The target is an ATP-dependent DNA ligase from Actinoplanes nipponensis, possibly a single domain of it.

Target sequence: MPMDAAPGPAFVLHDHRKPRPHFDLRLEQDGVLRSWALPRGLPTDPARNRLAIAVPDHALDHLTYTDADKFIADIGWWQEEDSNERRLLFTLHGRVAARRYALIHTDGTSWLAHLTKDQPAA

Starting minibinder sequence: SSDEEMIEQLLNLMEIFIDYIFFALEFGLPKEEVQRFLKNFEKFVDDFEKKAKKSGSSSRLLKLIKKFKEFIKYMKELFKKYKE

Folding the sequences together gives this model.
């Protein structure tokens, strides 16, 4: 799906190899890419949360950026379901599937990524 | 078993802690931020230990939690030296 035809703001999940393998989740919001580093990527089990570290915003042109050490693991659009000062509940509409997550702020740049038990229908 | 949920939660806490430590060292997080994380994480594990005691967790699980708390304290001492 072209980004200019997407039903909502864009997201990208980068697979990044340096300084050590990790993922970067980037959500288009307010004209920038709000970003978190994910040492283990997004959670795959509602019972097992994963660390997310907030990193500086990136310019929008980083959405499709790749190089020898950075690849696109998933891309599409995202939808905010609910939020408050400590929690962002959202759905990522990626290449293959939609998945609902929470990012929960714990302290400083430290957040937790959580896969919700209730997920969008197929 | 009666311990299964608590064990899974403890393993998840350990994983998050180790991932944070490696990230902090490799990406060069500010010392003050790391020290605050360690202090707050220790409090969270203290609260987890209290919950485990109330739920009647096994003595083996409680000993593992205590060893993890000792490891957290060790890491706190190590990161105190980084300002110097």
């Amino acid at each position: 799906m072209p980004m200019d035809a997407a039903p909502g703001p864009a997201f990208v999940l980068h697979d990044h190899r340096k300084p050590r393998p990790h993922f970067d989740l980037r959500l288009e919001q307010d004209g920038v890419l709000r970003s978190w580093a994910l040492p283990r990527g997004l959670p795959t089990d509602p019972a097992r949360n994963r660390l997310a570290i907030a990193v500086p915003d990136h310019a929008l042109d980083h959405l499709t950026y790749t190089d020898a050490d950075k690849f696109i693991a998933d891309i599409g659009w995202w939808q905010e379901e609910d939020s408050n000062e400590r929690r962002l509940l959202f759905t990522l509409h990626g290449r293959v599937a939609a998945r609902r997550y929470a990012l929960i702020h714990t302290d400083g740049t430290s957040w937790l990524a959580h896969l919700t038990k209730d997920q969008p229908a197929a | 078993s009666s311990d299964e949920e608590m064990i899974e939660q403890l393993l998840n806490l350990m994983e998050i802690f180790i991932d944070y430590i490696f990230f902090a060292l490799e990406f060069g997080l500010p010392k003050e931020e790391v020290q605050r994380f360690l202090k707050n994480f220790e409090k969270f594990v203290d609260d987890f230990e209290k919950k485990a005691k109330k739920s009647g967790s096994s003595s083996r699980l409680l000993k593992l939690i205590k060893k993890f708390k000792e490891f957290i304290k060790y890491m706190k001492e190590l990161f105190k030296k980084y300002k110097e």

All structures and binding effects here are computed rather than measured, and they may be mistaken.

## Candidate 1

With N12E/Y20L, predicted affinity decreases sharply relative to the starting design. Both positions lie on binder helix 1. E12 keeps the asparagine's hydrogen bond to the backbone of target N49, but L20 reaches only target L51, where the tyrosine also covered I53. Elsewhere, binder E15 loses its salt bridge to target R40, and binder E33 its hydrogen bond to the backbone of target T109. The smaller side chain may leave that hydrophobic patch underfilled, though either substitution could be responsible.

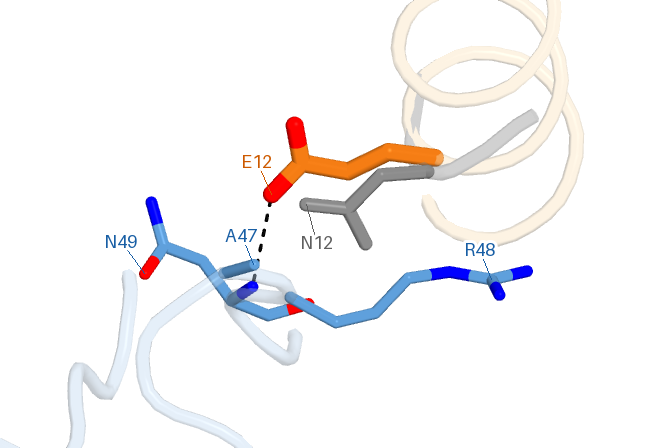
N12E beside target A47, R48 and N49, with the old side chain gray, the new one orange and target residues blue. Here and below, any dashes link polar atoms that lie close in one sampled model; the text follows the consensus of the predictions, so the two can differ.

## Candidate 2

E15K/I16M is a much poorer predicted binder. Lysine on helix 1 puts a positive charge where glutamate paired with target R40 and R48. Next door, methionine keeps the isoleucine's contact with target L112 but trades L51 for N49 and R50. Charge repulsion and a looser hydrophobic fit are both plausible causes.

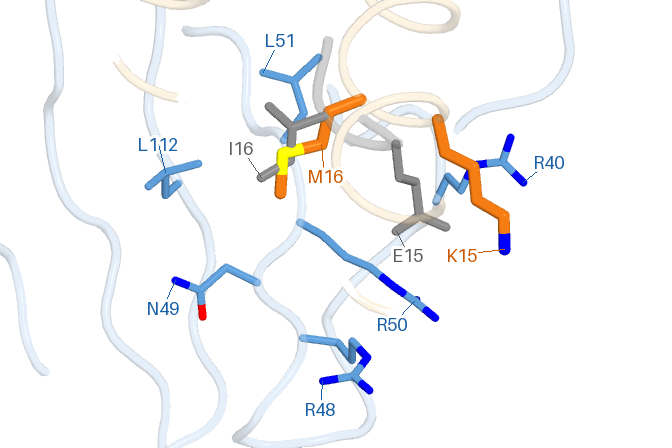
E15K and I16M with target R40, R48, N49, R50, L51 and L112.

## Candidate 3

N12L/D19A is predicted to be severely damaging. The variant cannot be placed reliably on the target, so its contacts are unknown. Neither new side chain can reproduce the polar interactions of the original, N12 with the backbone of target N49 and D19 with target R40.

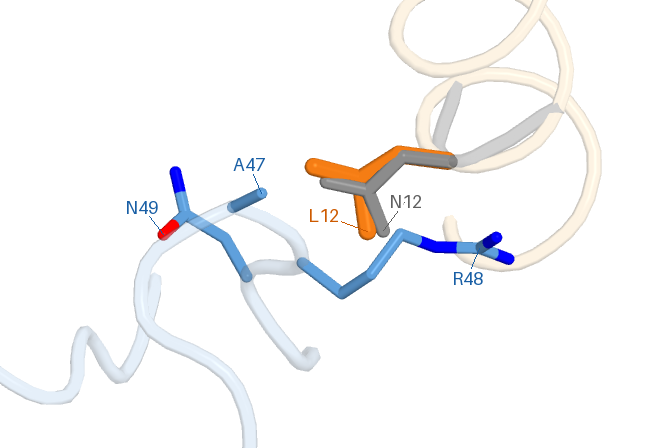
N12L near target A47, R48 and N49, with the variant overlaid on the starting design's pose.

## Candidate 4

Computed binding goes down with E15W/E26V. Tryptophan still lies against target R40 but cannot form salt bridges, and V26, farther along helix 1, contacts target P19 instead of R20. Binder I16 also slips off target L51, so the bulky ring may be disturbing the packing beside it.

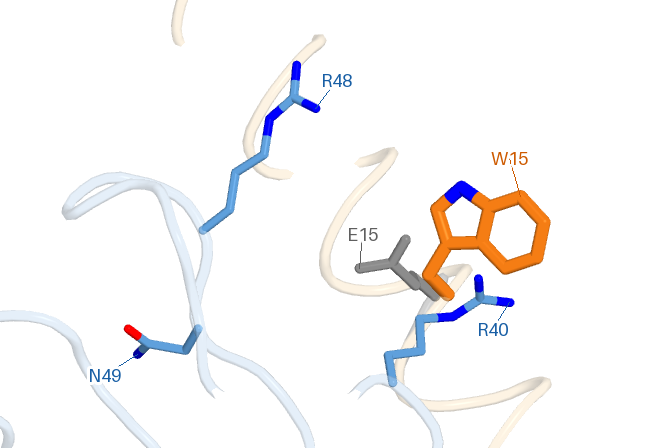
E15W with target R40, R48 and N49.

## Candidate 5

Y20F/E33G/F37Y ranks worse than the starting design. F20 preserves the contacts with target L51 and I53, and on helix 2, Y37 settles against target S110, which phenylalanine only grazed. Glycine, however, gives up the hydrogen bonds from E33 to target T109 and tends to destabilize helices, making it a reasonable suspect. Binder I16 again loses target L51.

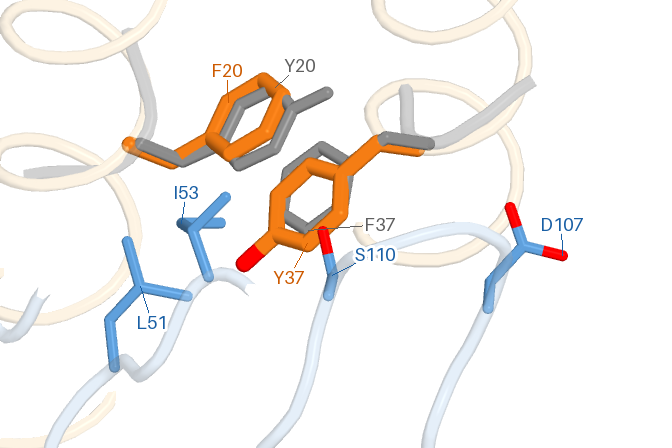
Y20F and F37Y with target L51, I53, D107 and S110.

## Candidate 6

For E15Q/Y20N/F27H, predicted affinity decreases steeply. No dependable binding mode emerges. The substitutions neutralize a partner of target R40 and R48, remove the ring covering L51 and I53, and put a more polar ring where F27 met target P19 and H22. Asparagine seems a particularly poor match for the aliphatic patch, but its effect is not isolated.

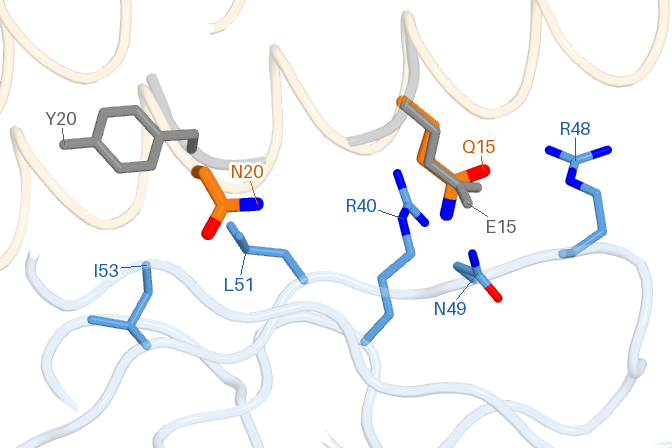
E15Q and Y20N near target R40, R48, N49, L51 and I53, with the variant superimposed on the starting design's pose.

## Candidate 7

D19T/F22L is a poorer predicted binder. Threonine touches target P39 and L51 but lacks the aspartate's salt bridge to R40, while leucine hardly reaches target R20, against which F22 rested. Binder E15 and I16 also lose packing against target R40 and L51, respectively, suggesting that helix 1 sits less snugly.

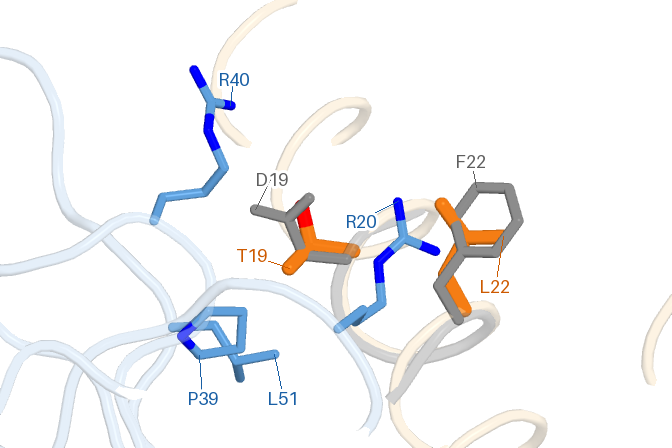
D19T and F22L with target R20, P39, R40 and L51.

## Candidate 8

E8N/F23Y/Y82R is predicted to be tolerated, ranking about level with the starting design, which remains the current lead. N8 gives up the glutamate's salt bridge to target R48, and Y23 keeps target A37 and I53 while losing P39. Position 82, on helix 3, has no lasting target contact either way. The salt bridge from position 8 appears dispensable here.

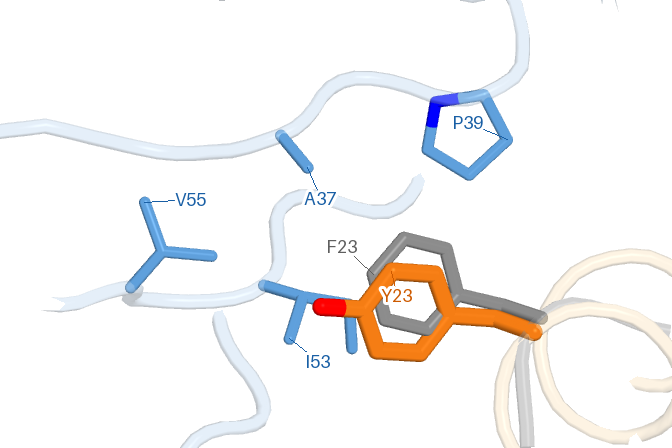
F23Y with target A37, P39, I53 and V55.

## Candidate 9

N12W/F37N ranks far worse. Tryptophan retains the hydrogen bond to the backbone of target N49 but no longer rests on R48, and binder I16 loses target L112. N37, like the phenylalanine before it, only brushes target D107 and S110. Position 12 may have too little room for so large a ring, although a polar residue at 37 could also unsettle the binder's own packing.

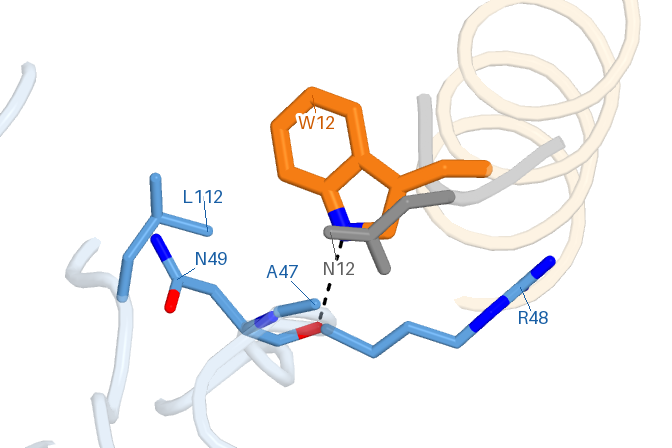
N12W with target A47, R48, N49 and L112.

## Candidate 10

Computed binding goes down substantially with E8R/D19E/E26Q. Arginine brings a like charge near target R48 and makes no persistent contact, while Q26 lies against target P19 and R20. E19 still touches target P39 and R40, yet the salt bridge disappears despite the conserved charge. Side-chain length may therefore matter at position 19.

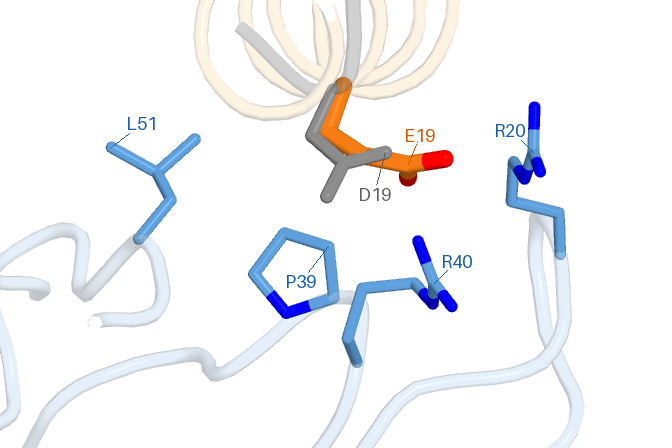
D19E with target R20, P39, R40 and L51.

## Candidate 11

Predicted affinity decreases with E15L/F22L. L15 forms no salt bridges and scarcely meets target R40, and L22 again falls short of target R20. A flat aromatic ring may suit the side of that arginine better than a branched leucine does.

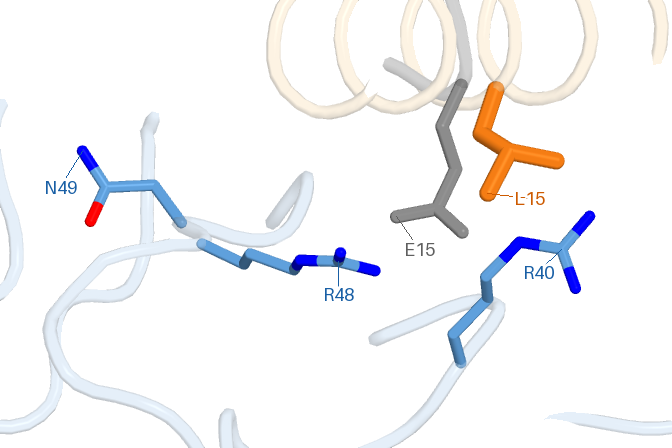
E15L with target R40, R48 and N49.

## Candidate 12

L11A/E15P/F22L is predicted to be damaging. A11 makes only a glancing contact with target R48, where leucine had no stable one. Proline removes the salt bridges at 15 and may distort helix 1, consistent with binder I16 leaving target L51. L22 does reach target R20 this time, so loss of that contact cannot explain this result.

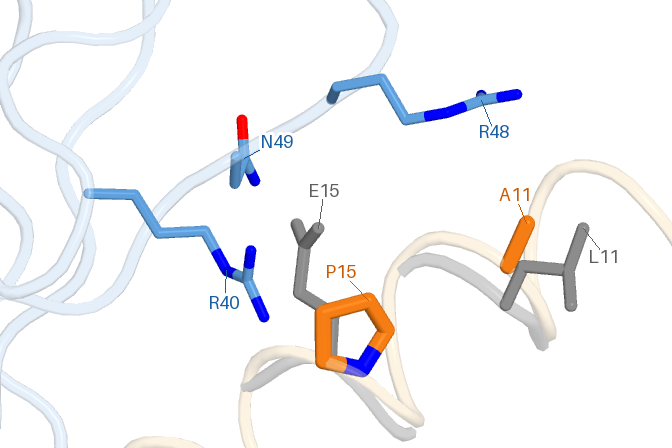
L11A and E15P with target R40, R48 and N49.

## Candidate 13

With E26A/N40Y, predicted affinity increases, and this candidate becomes the current lead. Alanine keeps the contact with target R20 that glutamate made. On helix 2, tyrosine lies against target T106 and D107, whereas asparagine only skimmed D107. The added surface may outweigh the loss of the hydrogen bond from binder E33 to the backbone of target T109, but the two substitutions cannot be credited separately.

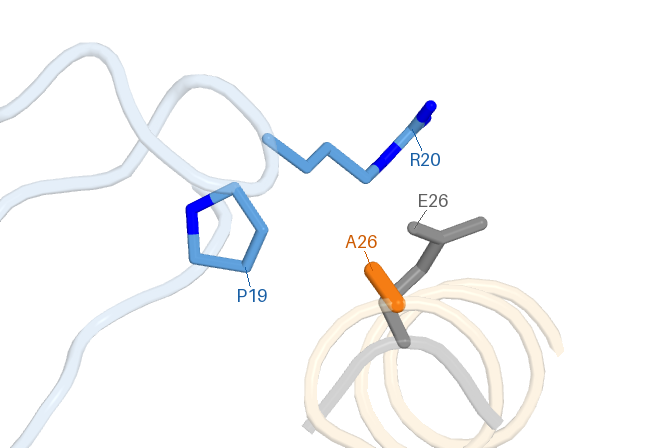
E26A with target P19 and R20.

## Candidate 14

E8D/I16F/E33D ranks far worse than the new lead. D8 keeps the salt bridge to target R48, and F16 adds target R50 to the contacts with L51 and L112. The shorter D33 loses the hydrogen bond to target T109. That loss, or crowding by the ring at 16, could account for the drop.

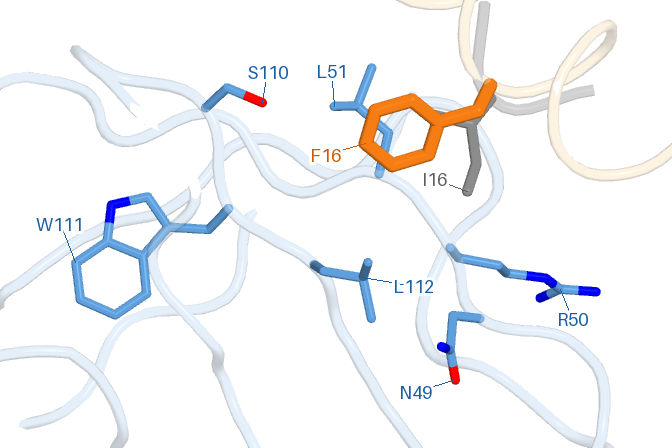
I16F with target N49, R50, L51, S110, W111 and L112.

## Candidate 15

L11A/N12D/E15D is a far poorer predicted binder. D12 gains a salt bridge to target R48 but forfeits the hydrogen bond to the N49 backbone. D15 loses its salt bridges, and A11 has no sustained contact. Although binder A26 picks up target P19, binder E8, I16 and F37 lose interactions with target R48, L112 and S110, respectively. Acidity alone seems insufficient beside these arginines without the right geometry.

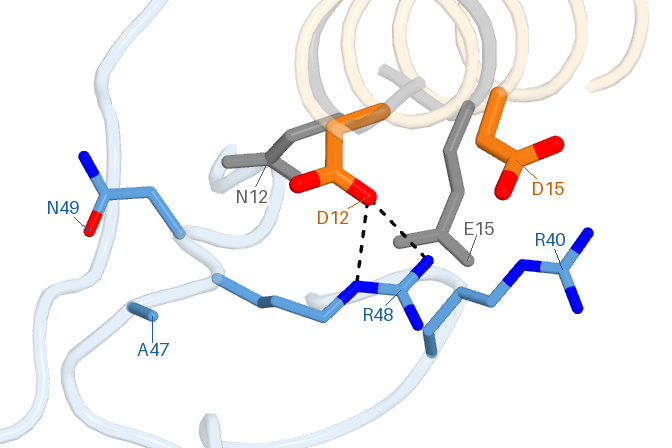
N12D and E15D with target R40, A47, R48 and N49.

## Candidate 16

E33D/F37L sends computed binding down sharply. Leucine maintains the contact with target S110, but aspartate detaches from target T109, and binder Y40 loses target D107. As in candidate 14, the result suggests that helix 2 needs glutamate's reach, though the leucine may contribute.

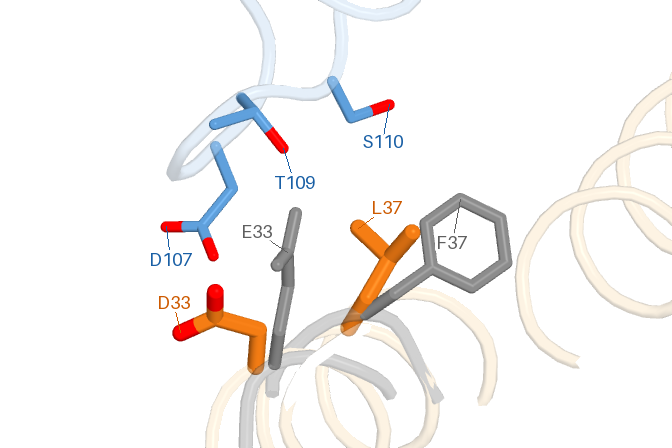
E33D and F37L with target D107, T109 and S110.

## Candidate 17

Predicted affinity is essentially unchanged by E15A/F23H, and the current lead stays. Alanine gives up the interactions with target R40 and R48, while histidine keeps target P39 and I53 but loses A37. Unless histidine compensates in some unseen way, the E15 salt bridges are not essential. Earlier losses involving position 15 may instead reflect the particular replacements or their accompanying substitutions.

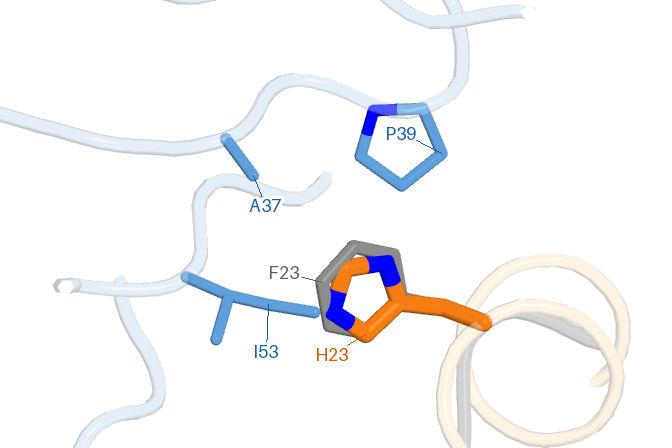
F23H with target A37, P39 and I53.

## Candidate 18

E8N/L11E/F27H is predicted to be advantageous and takes over as the current lead. N8 exchanges its salt bridge for hydrogen bonds to target R48 and the backbone of A47. E11 now supplies a salt bridge to R48, which leucine merely brushed. H27 keeps target P19 but loses H22, and binder A26 gains P19. Since E8N brought no gain in candidate 8, its pairing with E11 may be what helps, though F27H could share the credit.

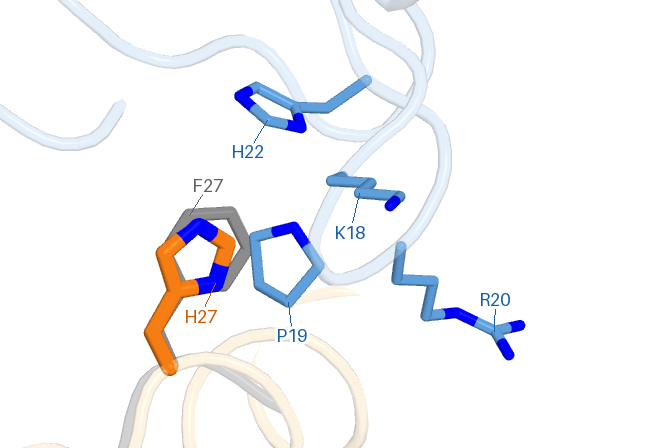
F27H with target K18, P19, R20 and H22.

## Candidate 19

N8Q/F23Y ranks worse than the current lead. The longer glutamine loses the hydrogen bonds to target A47 and R48, while tyrosine preserves the contacts with target A37, P39 and I53. Because F23Y was tolerated in candidate 8, the change at position 8 is the likelier cause.

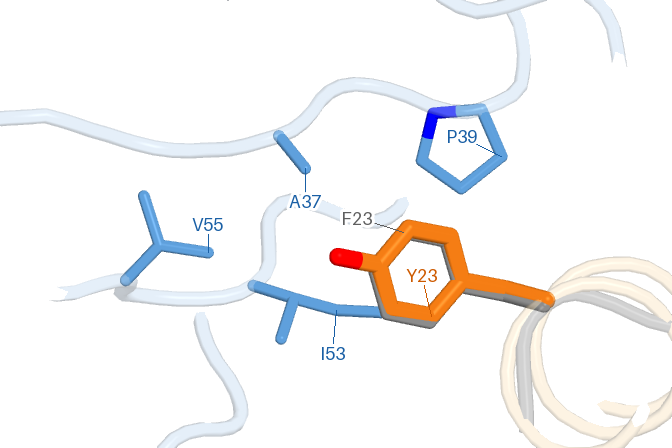
F23Y with target A37, P39, I53 and V55.

## The final design and what the target favors

Candidate 18 is the best overall, carrying E8N/L11E/E26A/F27H/N40Y. It is a better predicted binder than the starting design, and its interface is modelled with confidence.

Final sequence: SSDEEMINQLENLMEIFIDYIFFALAHGLPKEEVQRFLKYFEKFVDDFEKKAKKSGSSSRLLKLIKKFKEFIKYMKELFKKYKE

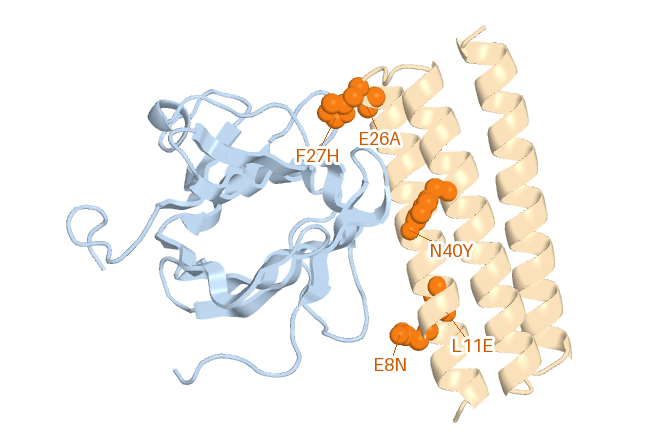
The final complex, with the target pale blue, the binder pale orange and the side chains that differ from the start as orange spheres.

The predictions favor a helix 1 that offers well-placed polar groups to the target's arginine-bearing loops: binder N8, E11 and N12 around target A47, R48 and N49, and the short acid D19 against target R40. Binder E15 pairs with both arginines, although alanine appears acceptable there. The hydrophobic center favors binder I16 and Y20 over target L51 and I53, with a ring at 23, where tyrosine and histidine seem tolerated. Binder F22, A26 and H27 cover target P19 and R20.

On helix 2, the models favor the long acid E33 for target T109, R36 for a salt bridge with target D107, and aromatic F37 and Y40 against target S110, T106 and D107.

The predictions argue against replacing binder N12, I16, D19 or Y20, putting leucine at 22, shortening E33, lengthening N8 to glutamine, or placing positive charge near target R40 and R48. Every substitution was made alongside others, so these preferences remain inferences.